Nanobody variants against a LexA family protein

The target is a LexA family protein from Clostridiaceae, possibly a single domain of it.

Target sequence: MITEKQKKVLKAIHYYINANGISPSMRNLCDLLGLKSKSTIYSHLSNLQRDGFITKIDTIPRSIKITDAGLKEIKR

Starting nanobody: QVQLVESGGGVVQPGRSLRLSCAASGFTSDEYVMGWYRQAPGKQRELVAYITSIKGRTNYADSVKGRFTISRDNSKNTMYLQMNSLKPEDTAVYYCARFVLDAEAELYWGQGTQVTVSS

Folding the sequences together gives this model.
């Protein structure tokens, strides 16, 4: 069970990929979510990855991908 | 009912300008991101530019930086894309999109307007 905040982050990633055909950058996510700090986003992404809802490679920009489990959580 | 309607497309010669408009209606949230996307035949849709409702942050694709300017007029609930120094590679259908981020965040699309740049 993810938090409402984490679900909002997951939705932002999903809809960005849907709209653009590529993964969002940290700046894109800050803009979409109205956040000032990339560290807040990074913390949420780490938790989502730990719980199996996304994959990412921390040193590679735009490497976020949503798993099938992540897609199911968006629809709950 | 929410609606996004694009206008301002047309056929122009290289080096000319066009201004696209996207009128939004039916939306109740004042926190959103709006953007312009384009899709050329046989290619994937790509982001051209976006602007946020809070703080007015903008972002541009590298291919349009310095030539295109995104703006908005909140009193008319309308977003604009000023396209200067148009090139043949700018030829595409241009779509307005609106990203409403709340607990029920959704992505909305307009129907698109054709821009053709040819000599």
């Amino acid at each position: 069970m993810i938090t409402e905040k984490q679900k909002k982050v997951l939705k932002a990633i999903h809809y960005y990929i849907n709209a653009n055909g590529i993964s969002p950058s940290m700046r894109n996510l800050c803009d979409l979510l109205g956040l000032k700090s990339k560290s807040t986003i990074y913390s949420h992404l780490s938790n989502l990855q730990r719980d199996g809802f996304i994959t990412k490679i921390d040193t590679i920009p735009r490497s976020i991908k949503i798993t099938d489990a992540g897609l199911k959580e968006i629809k709950r | 009912q929410v609606q996004l309607v694009e206008s301002g497309g047309g056929v122009v010669q290289p080096g000319r300008s066009l201004r696209l408009s996207c009128a939004a209606s039916g939306f109740t949230s004042d926190e959103y991101v709006m953007g312009w996307y384009r899709q050329a035949p046989g290619k994937q849709r790509e982001l051209v530019a976006y602007i946020t409702s809070i703080k007015g942050r903008t972002n541009y694709a590298d291919s349009v930086k310095g030539r295109f300017t995104i703006s908005r007029d909140n009193s008319k609930n309308t977003m604009y894309l000023q396209m200067n120094s148009l090139k043949p590679e700018d030829t595409a259908v241009y779509y307005c999109a609106r990203f409403v981020l709340d607990a029920e965040a959704e992505l909305y699309w307009g129907q698109g307007t054709q821009v053709t740049v040819s000599s």

The site is mostly helical, taking in the target's stretch from Lys8 to Asn20 and a patch around Asp31, Leu32 and Leu33. The nanobody meets it with its three variable loops, CDR1 to CDR3, and with part of its framework. Residues are numbered sequentially along each chain, without an antibody numbering scheme.

Nothing here is measured: the structures and all changes in binding come from computation. Each design is made from, and compared with, the best one so far, called the working design.

1. Mutating leucine 101 to tyrosine in the binder's CDR3 makes computed binding go down. Leu101 rests against the target's Leu32 and Leu33, while its backbone hydrogen-bonds to Lys8. The variant cannot be placed reliably on the target, so the cause is an inference: a large, rigid ring may fit poorly where leucine meets other aliphatic side chains.

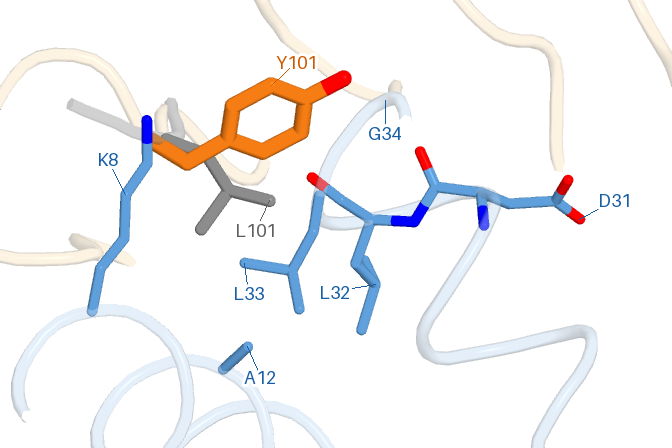
Leucine 101 (gray) to tyrosine (orange), overlaid on the earlier pose, with target residues including Lys8, Leu32 and Leu33 in blue. Here and below, any dashes link polar atoms that lie close in one sampled model; the text follows the consensus of the predictions, so the two can differ.

2. With phenylalanine 99 to tyrosine, also in CDR3, the design ranks worse. Phe99 lies against the target's Ala12 and Tyr15, and the variant's placement is uncertain. Tyrosine adds only a hydroxyl, which is costly to bury without a hydrogen-bond partner and may find none in this pose.

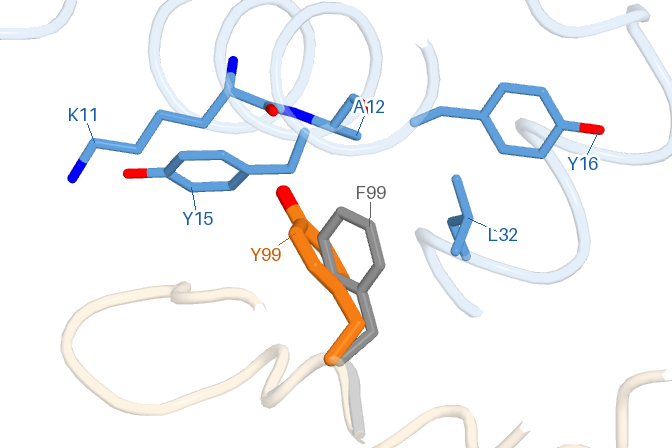
Phenylalanine 99 to tyrosine, overlaid on the earlier pose, near target Lys11, Ala12 and Tyr15.

3. Arginine 57 to phenylalanine, in CDR2, is predicted to impair binding. Arg57 both touches the target's Asp31 and forms a salt bridge with it. No dependable pose emerges for the variant, but phenylalanine has no charge to offer a carboxylate, and the missing pairing probably contributes.

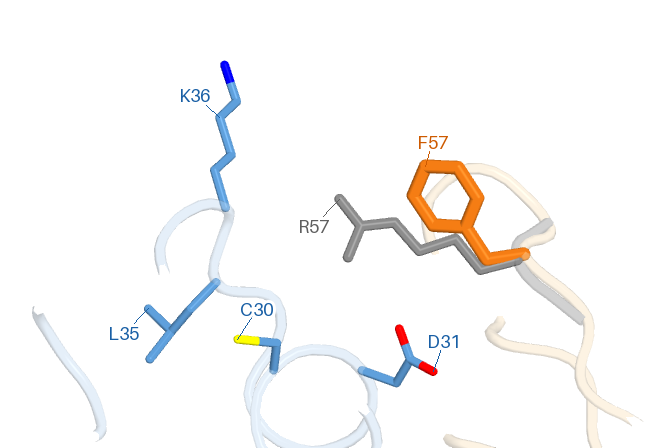
Arginine 57 to phenylalanine, superimposed on the earlier pose, beside target Asp31 and Lys36.

4. Changing glutamate 106 to asparagine in CDR3 lowers computed binding. Glu106 only grazes the target's Tyr15, and the variant has no trustworthy pose. The side chain becomes shorter and loses its charge, but the contacts do not explain the result.

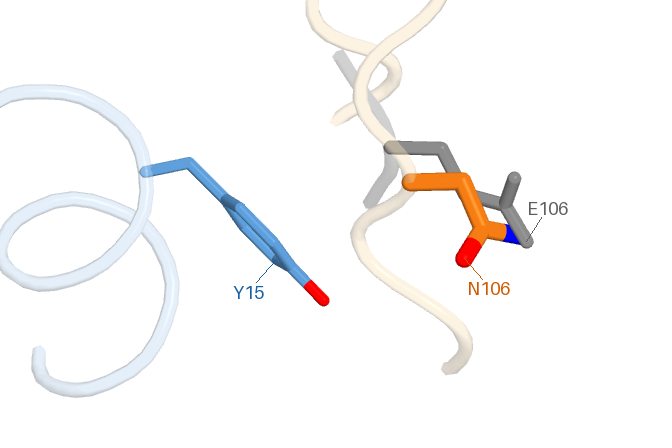
Glutamate 106 to asparagine, with target Tyr15.

5. This design combines asparagine 59 to glutamate in CDR2 with leucine 107 to serine in CDR3, and it ranks worse. Asn59 only brushes the target's Arg27 and Asn28, whereas Leu107 sits against its Tyr15 and Ala19. The new contacts are uncertain. A small, polar serine would plausibly give up nonpolar packing, though neither mutation can be blamed separately.

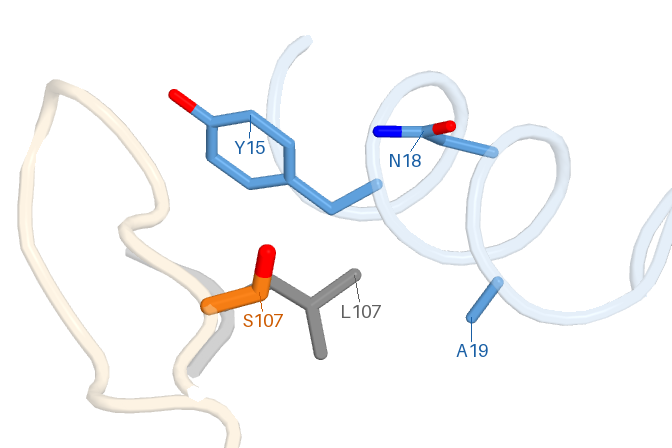
Leucine 107 to serine, laid onto the earlier pose, near target Tyr15, Asn18 and Ala19.

6. On mutating threonine 58 to arginine in CDR2, computed binding goes down. Thr58 hydrogen-bonds to the target's Arg27 through its backbone, which arginine could also do in principle. With no reliable placement for the variant, the loss is unexplained. The starting nanobody remains the working design.

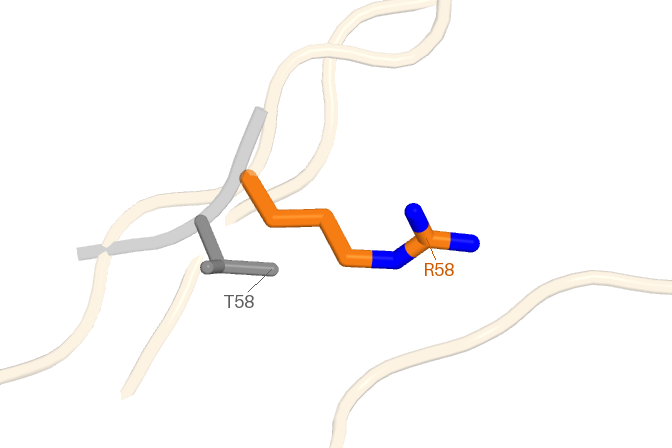
Threonine 58 to arginine, with no target residue near enough to be drawn.

7. Alanine 105 to proline and leucine 107 to tryptophan, made together in CDR3, are predicted to improve binding. Ala105 touches the target's Lys11 and hydrogen-bonds through its backbone to Tyr15, whereas Pro105 has no lasting contact. Leu107 meets the target's Tyr15 and Ala19, and Trp107 keeps the contact with Tyr15. Proline may stiffen the loop and tryptophan offers a broader aromatic face, but their effects cannot be separated.

The pose also shifts. The binder's Glu31 now touches target Lys8, and its Val33 meets target Tyr15. Framework Tyr37 leaves the target's Ala19 and Asn20 to hydrogen-bond with Tyr15, so the interface gathers around that ring. Both mutations enter the working design.

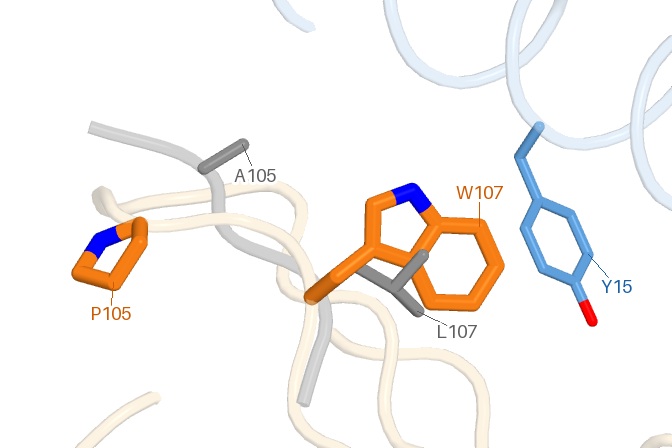
Alanine 105 to proline and leucine 107 to tryptophan, with target Tyr15 and the old binder laid onto the new pose.

8. Tyrosine 50 to tryptophan, in CDR2, ranks far worse. In the shifted pose, Tyr50 lies against the target's Tyr15 and Leu32, linking the two parts of the site. The variant cannot be positioned with confidence, and its larger double ring may be too bulky for that space.

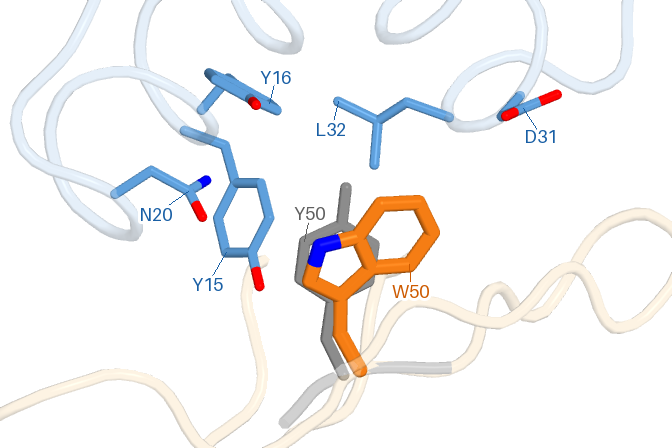
Tyrosine 50 to tryptophan, near target Tyr15, Tyr16 and Leu32.

9. Mutating the binder's tyrosine 50 to leucine sends computed binding sharply down and leaves the pose unresolved. Leucine is hydrophobic but may not span the target's Tyr15 and Leu32 as tyrosine does. Since a larger and a smaller side chain both lose, the position seems to depend on tyrosine's particular shape, and perhaps its hydroxyl.

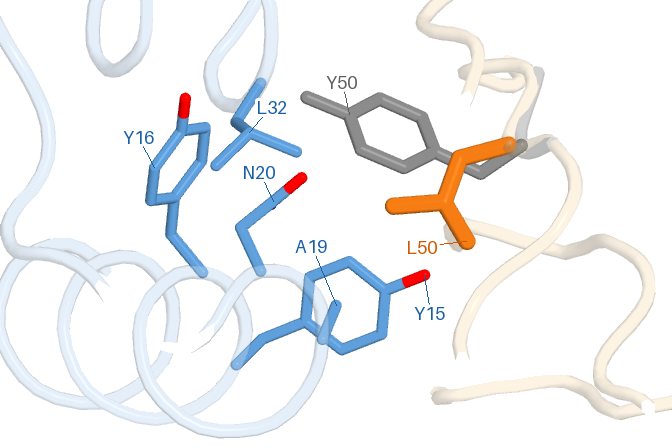
Tyrosine 50 to leucine, overlaid on the earlier pose, with target Tyr15, Ala19 and Leu32.

10. Leucine 101 to aspartate, in CDR3, is predicted to impair binding severely. In the working design, Leu101 nestles against the target's Lys11 and Ala12, and the variant has no credible pose. A nearby lysine might seem to invite an acid, but much of its side chain is hydrocarbon, and this spot probably calls for a nonpolar partner.

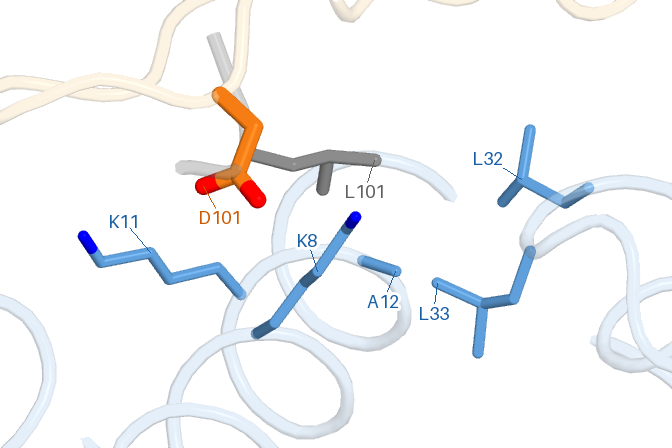
Leucine 101 to aspartate, among target Lys8, Lys11, Ala12 and Leu33.

11. Phenylalanine 99 to tyrosine, now made in the current working design, raises computed binding. The ring keeps its contacts with the target's Lys11 and Tyr15, reaches His14, and adds hydrogen bonds to His14 and the Lys11 backbone. Elsewhere, the binder's Tyr37 and Trp107 pick up target Ala19 and Asn18 respectively. The backbone of its Val100 hydrogen-bonds to target Lys11, while its Glu106 loses both packing and a salt bridge with that lysine.

The same mutation ranks worse in design 2. The likely difference is that the shifted pose puts partners within reach of the hydroxyl, so a verdict on a mutation may hold only for the pose in which it is made. Tyr99 is carried forward.

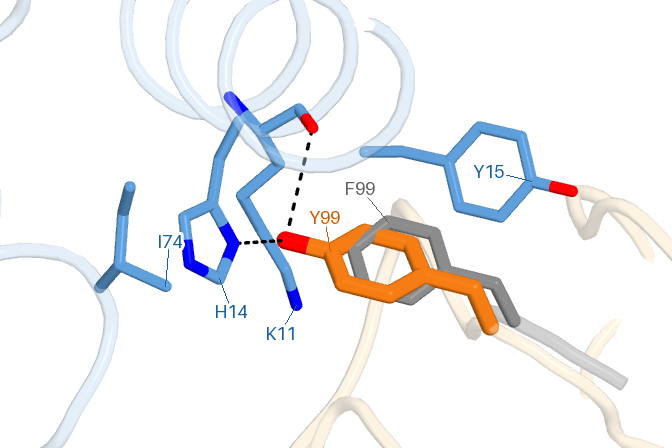
Phenylalanine 99 to tyrosine, with target Lys11, His14, Tyr15 and Ile74.

12. Pairing tyrosine 50 to alanine in CDR2 with tyrosine 99 to arginine in CDR3 gives a design that ranks far worse. Both rings lie against the target's Tyr15, with Tyr50 also reaching Leu32 and Tyr99 bonding to Lys11 and His14. The variant's placement is doubtful. Losing either ring could be costly, and this design cannot apportion the damage.

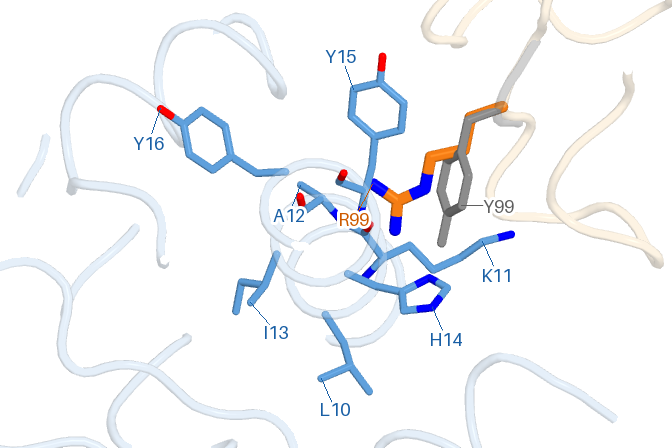
Tyrosine 99 to arginine, superimposed on the earlier pose, near target Lys11, His14 and Tyr15.

13. With valine 100 to aspartate in CDR3, computed binding goes up. Either residue hydrogen-bonds to the target's Lys11 through its backbone, so the contacts do not account for the gain. A negative charge may suit this lysine-rich surface, or aspartate may favor the loop's shape. Asp100 joins the working design.

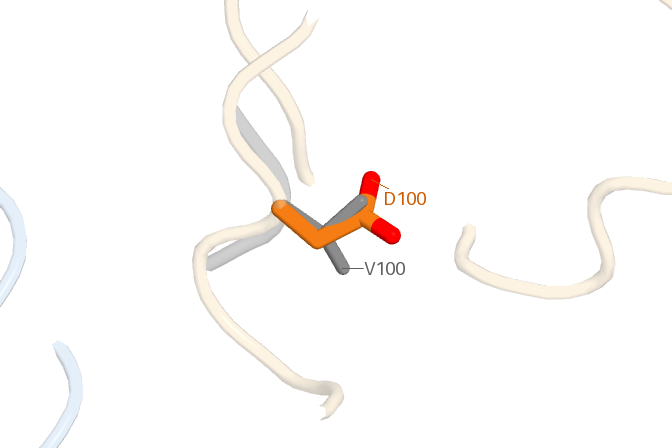
Valine 100 to aspartate, with no target residue close enough to appear.

14. The design carrying leucine 101 to threonine in CDR3 ranks far worse. It adopts a different pose, in which Thr101 meets the target's Leu32 and Leu33 instead of Lys11 and Ala12. Threonine is shorter and more polar, and presumably cannot reproduce leucine's packing. Together with tyrosine and aspartate, it suggests that both size and nonpolar character matter here.

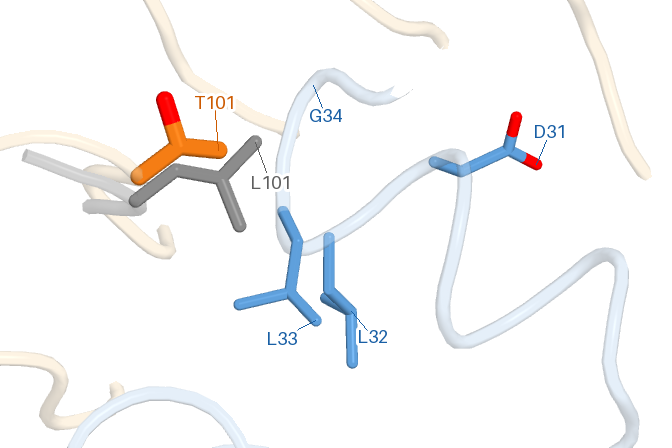
Leucine 101 to threonine, with the old binder laid onto the new pose, beside target Leu32 and Leu33.

15. Changing tyrosine 99 to methionine in CDR3 brings computed binding down steeply, with no convincing pose. Methionine could offer some nonpolar contact to the target's Lys11, His14 and Tyr15. However, it has neither a flat ring nor a hydroxyl, which suggests that hydrophobic bulk alone is not enough.

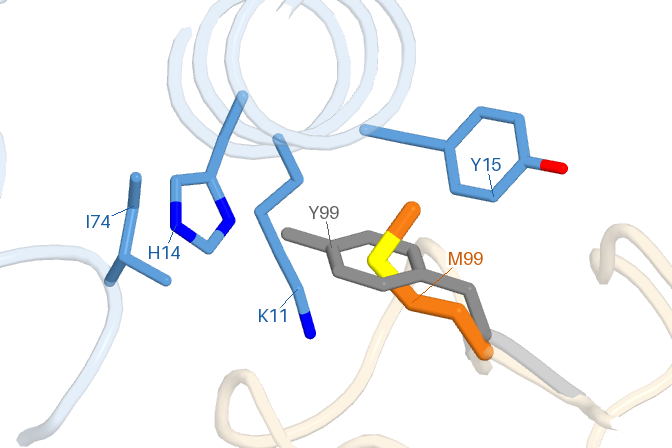
Tyrosine 99 to methionine, overlaid on the earlier pose, with target Lys11, His14 and Tyr15.

16. Valine 33 to leucine, in CDR1, is predicted to impair binding greatly. Val33 sits against the target's Tyr15, and the variant's contacts cannot be established. Leucine is only one carbon larger, but it branches farther from the backbone and may crowd the side chains gathered around that ring.

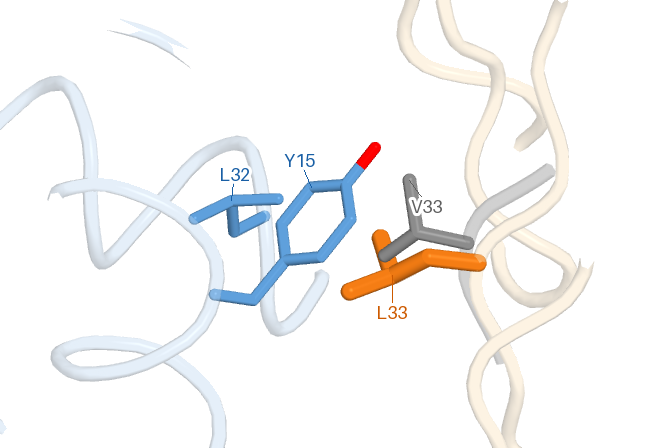
Valine 33 to leucine, next to target Tyr15 and Leu32.

17. Mutating the binder's tyrosine 99 to serine yields a design that ranks far worse and has no secure placement. Serine retains a hydroxyl, but is probably too short to reach the target's His14 and Lys11 backbone, and it has no ring to set against Tyr15. Read alongside methionine, it implies that packing and hydrogen bonding work together at this position.

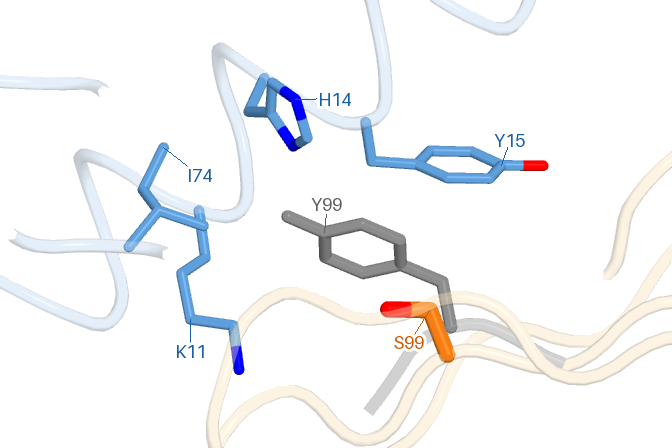
Tyrosine 99 to serine, laid onto the earlier pose, near target Lys11, His14 and Tyr15.

18. Glutamate 104 to arginine, in CDR3, ranks better. Glu104 forms a salt bridge with the target's Lys7. Arg104 instead lies against Lys75, near the target's C-terminus, and hydrogen-bonds to its backbone. Arginine is a long hydrogen-bond donor, well suited to the free carbonyls at the end of a helix, which may outweigh the lost salt bridge. The mutation is kept.

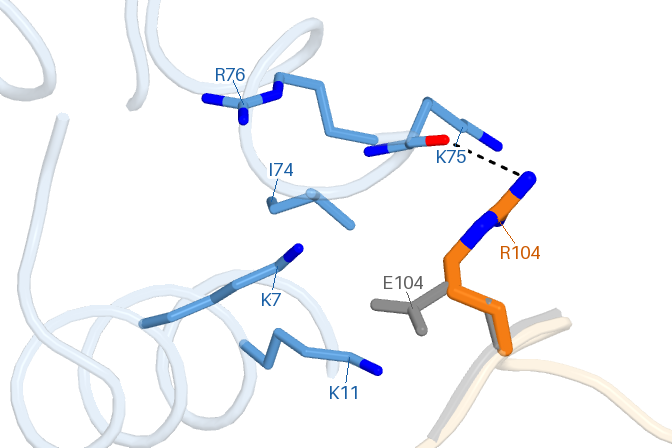
Glutamate 104 to arginine, with target Lys7, Lys11, Ile74, Lys75 and Arg76.

Design 18 is the best of the series and ranks far better than the start, with a confidently predicted interface. Its mutations all lie in CDR3: phenylalanine 99 to tyrosine, valine 100 to aspartate, glutamate 104 to arginine, alanine 105 to proline and leucine 107 to tryptophan.

Final sequence: QVQLVESGGGVVQPGRSLRLSCAASGFTSDEYVMGWYRQAPGKQRELVAYITSIKGRTNYADSVKGRFTISRDNSKNTMYLQMNSLKPEDTAVYYCARYDLDARPEWYWGQGTQVTVSS

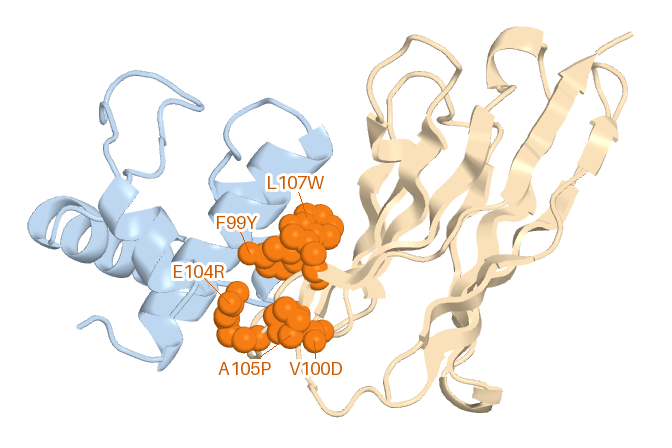
The final complex, with the target in pale blue, the binder in pale orange and the side chains that differ from the start as orange spheres.

The predictions favor a binder that closely surrounds the target's Tyr15. That means a compact valine at 33, tyrosines at 50 and 99, and a hydrogen bond from framework Tyr37. Tryptophan at 107 adds to this packing, although its benefit is seen only together with proline at 105. In this pose, the binder's Tyr99 appears to need both ring and hydroxyl to engage target Lys11 and His14, and leucine is preferred at 101, against target Lys11 and Ala12.

Around this core, the favored design makes polar contacts with the target's lysines. The binder's Glu31 pairs with Lys8, the backbones of its Asp100 and Ala103 bond to Lys11, and its Arg104 and Glu106 engage Lys75. Arginine is retained at 57, against target Asp31.

The predictions argue against resizing binder residue 50, enlarging 33, removing the ring at 99, or placing a polar or bulky aromatic side chain at 101. They also caution against choosing by charge alone: on the same lysine-rich surface, aspartate raises computed binding at 100 and sharply lowers it at 101.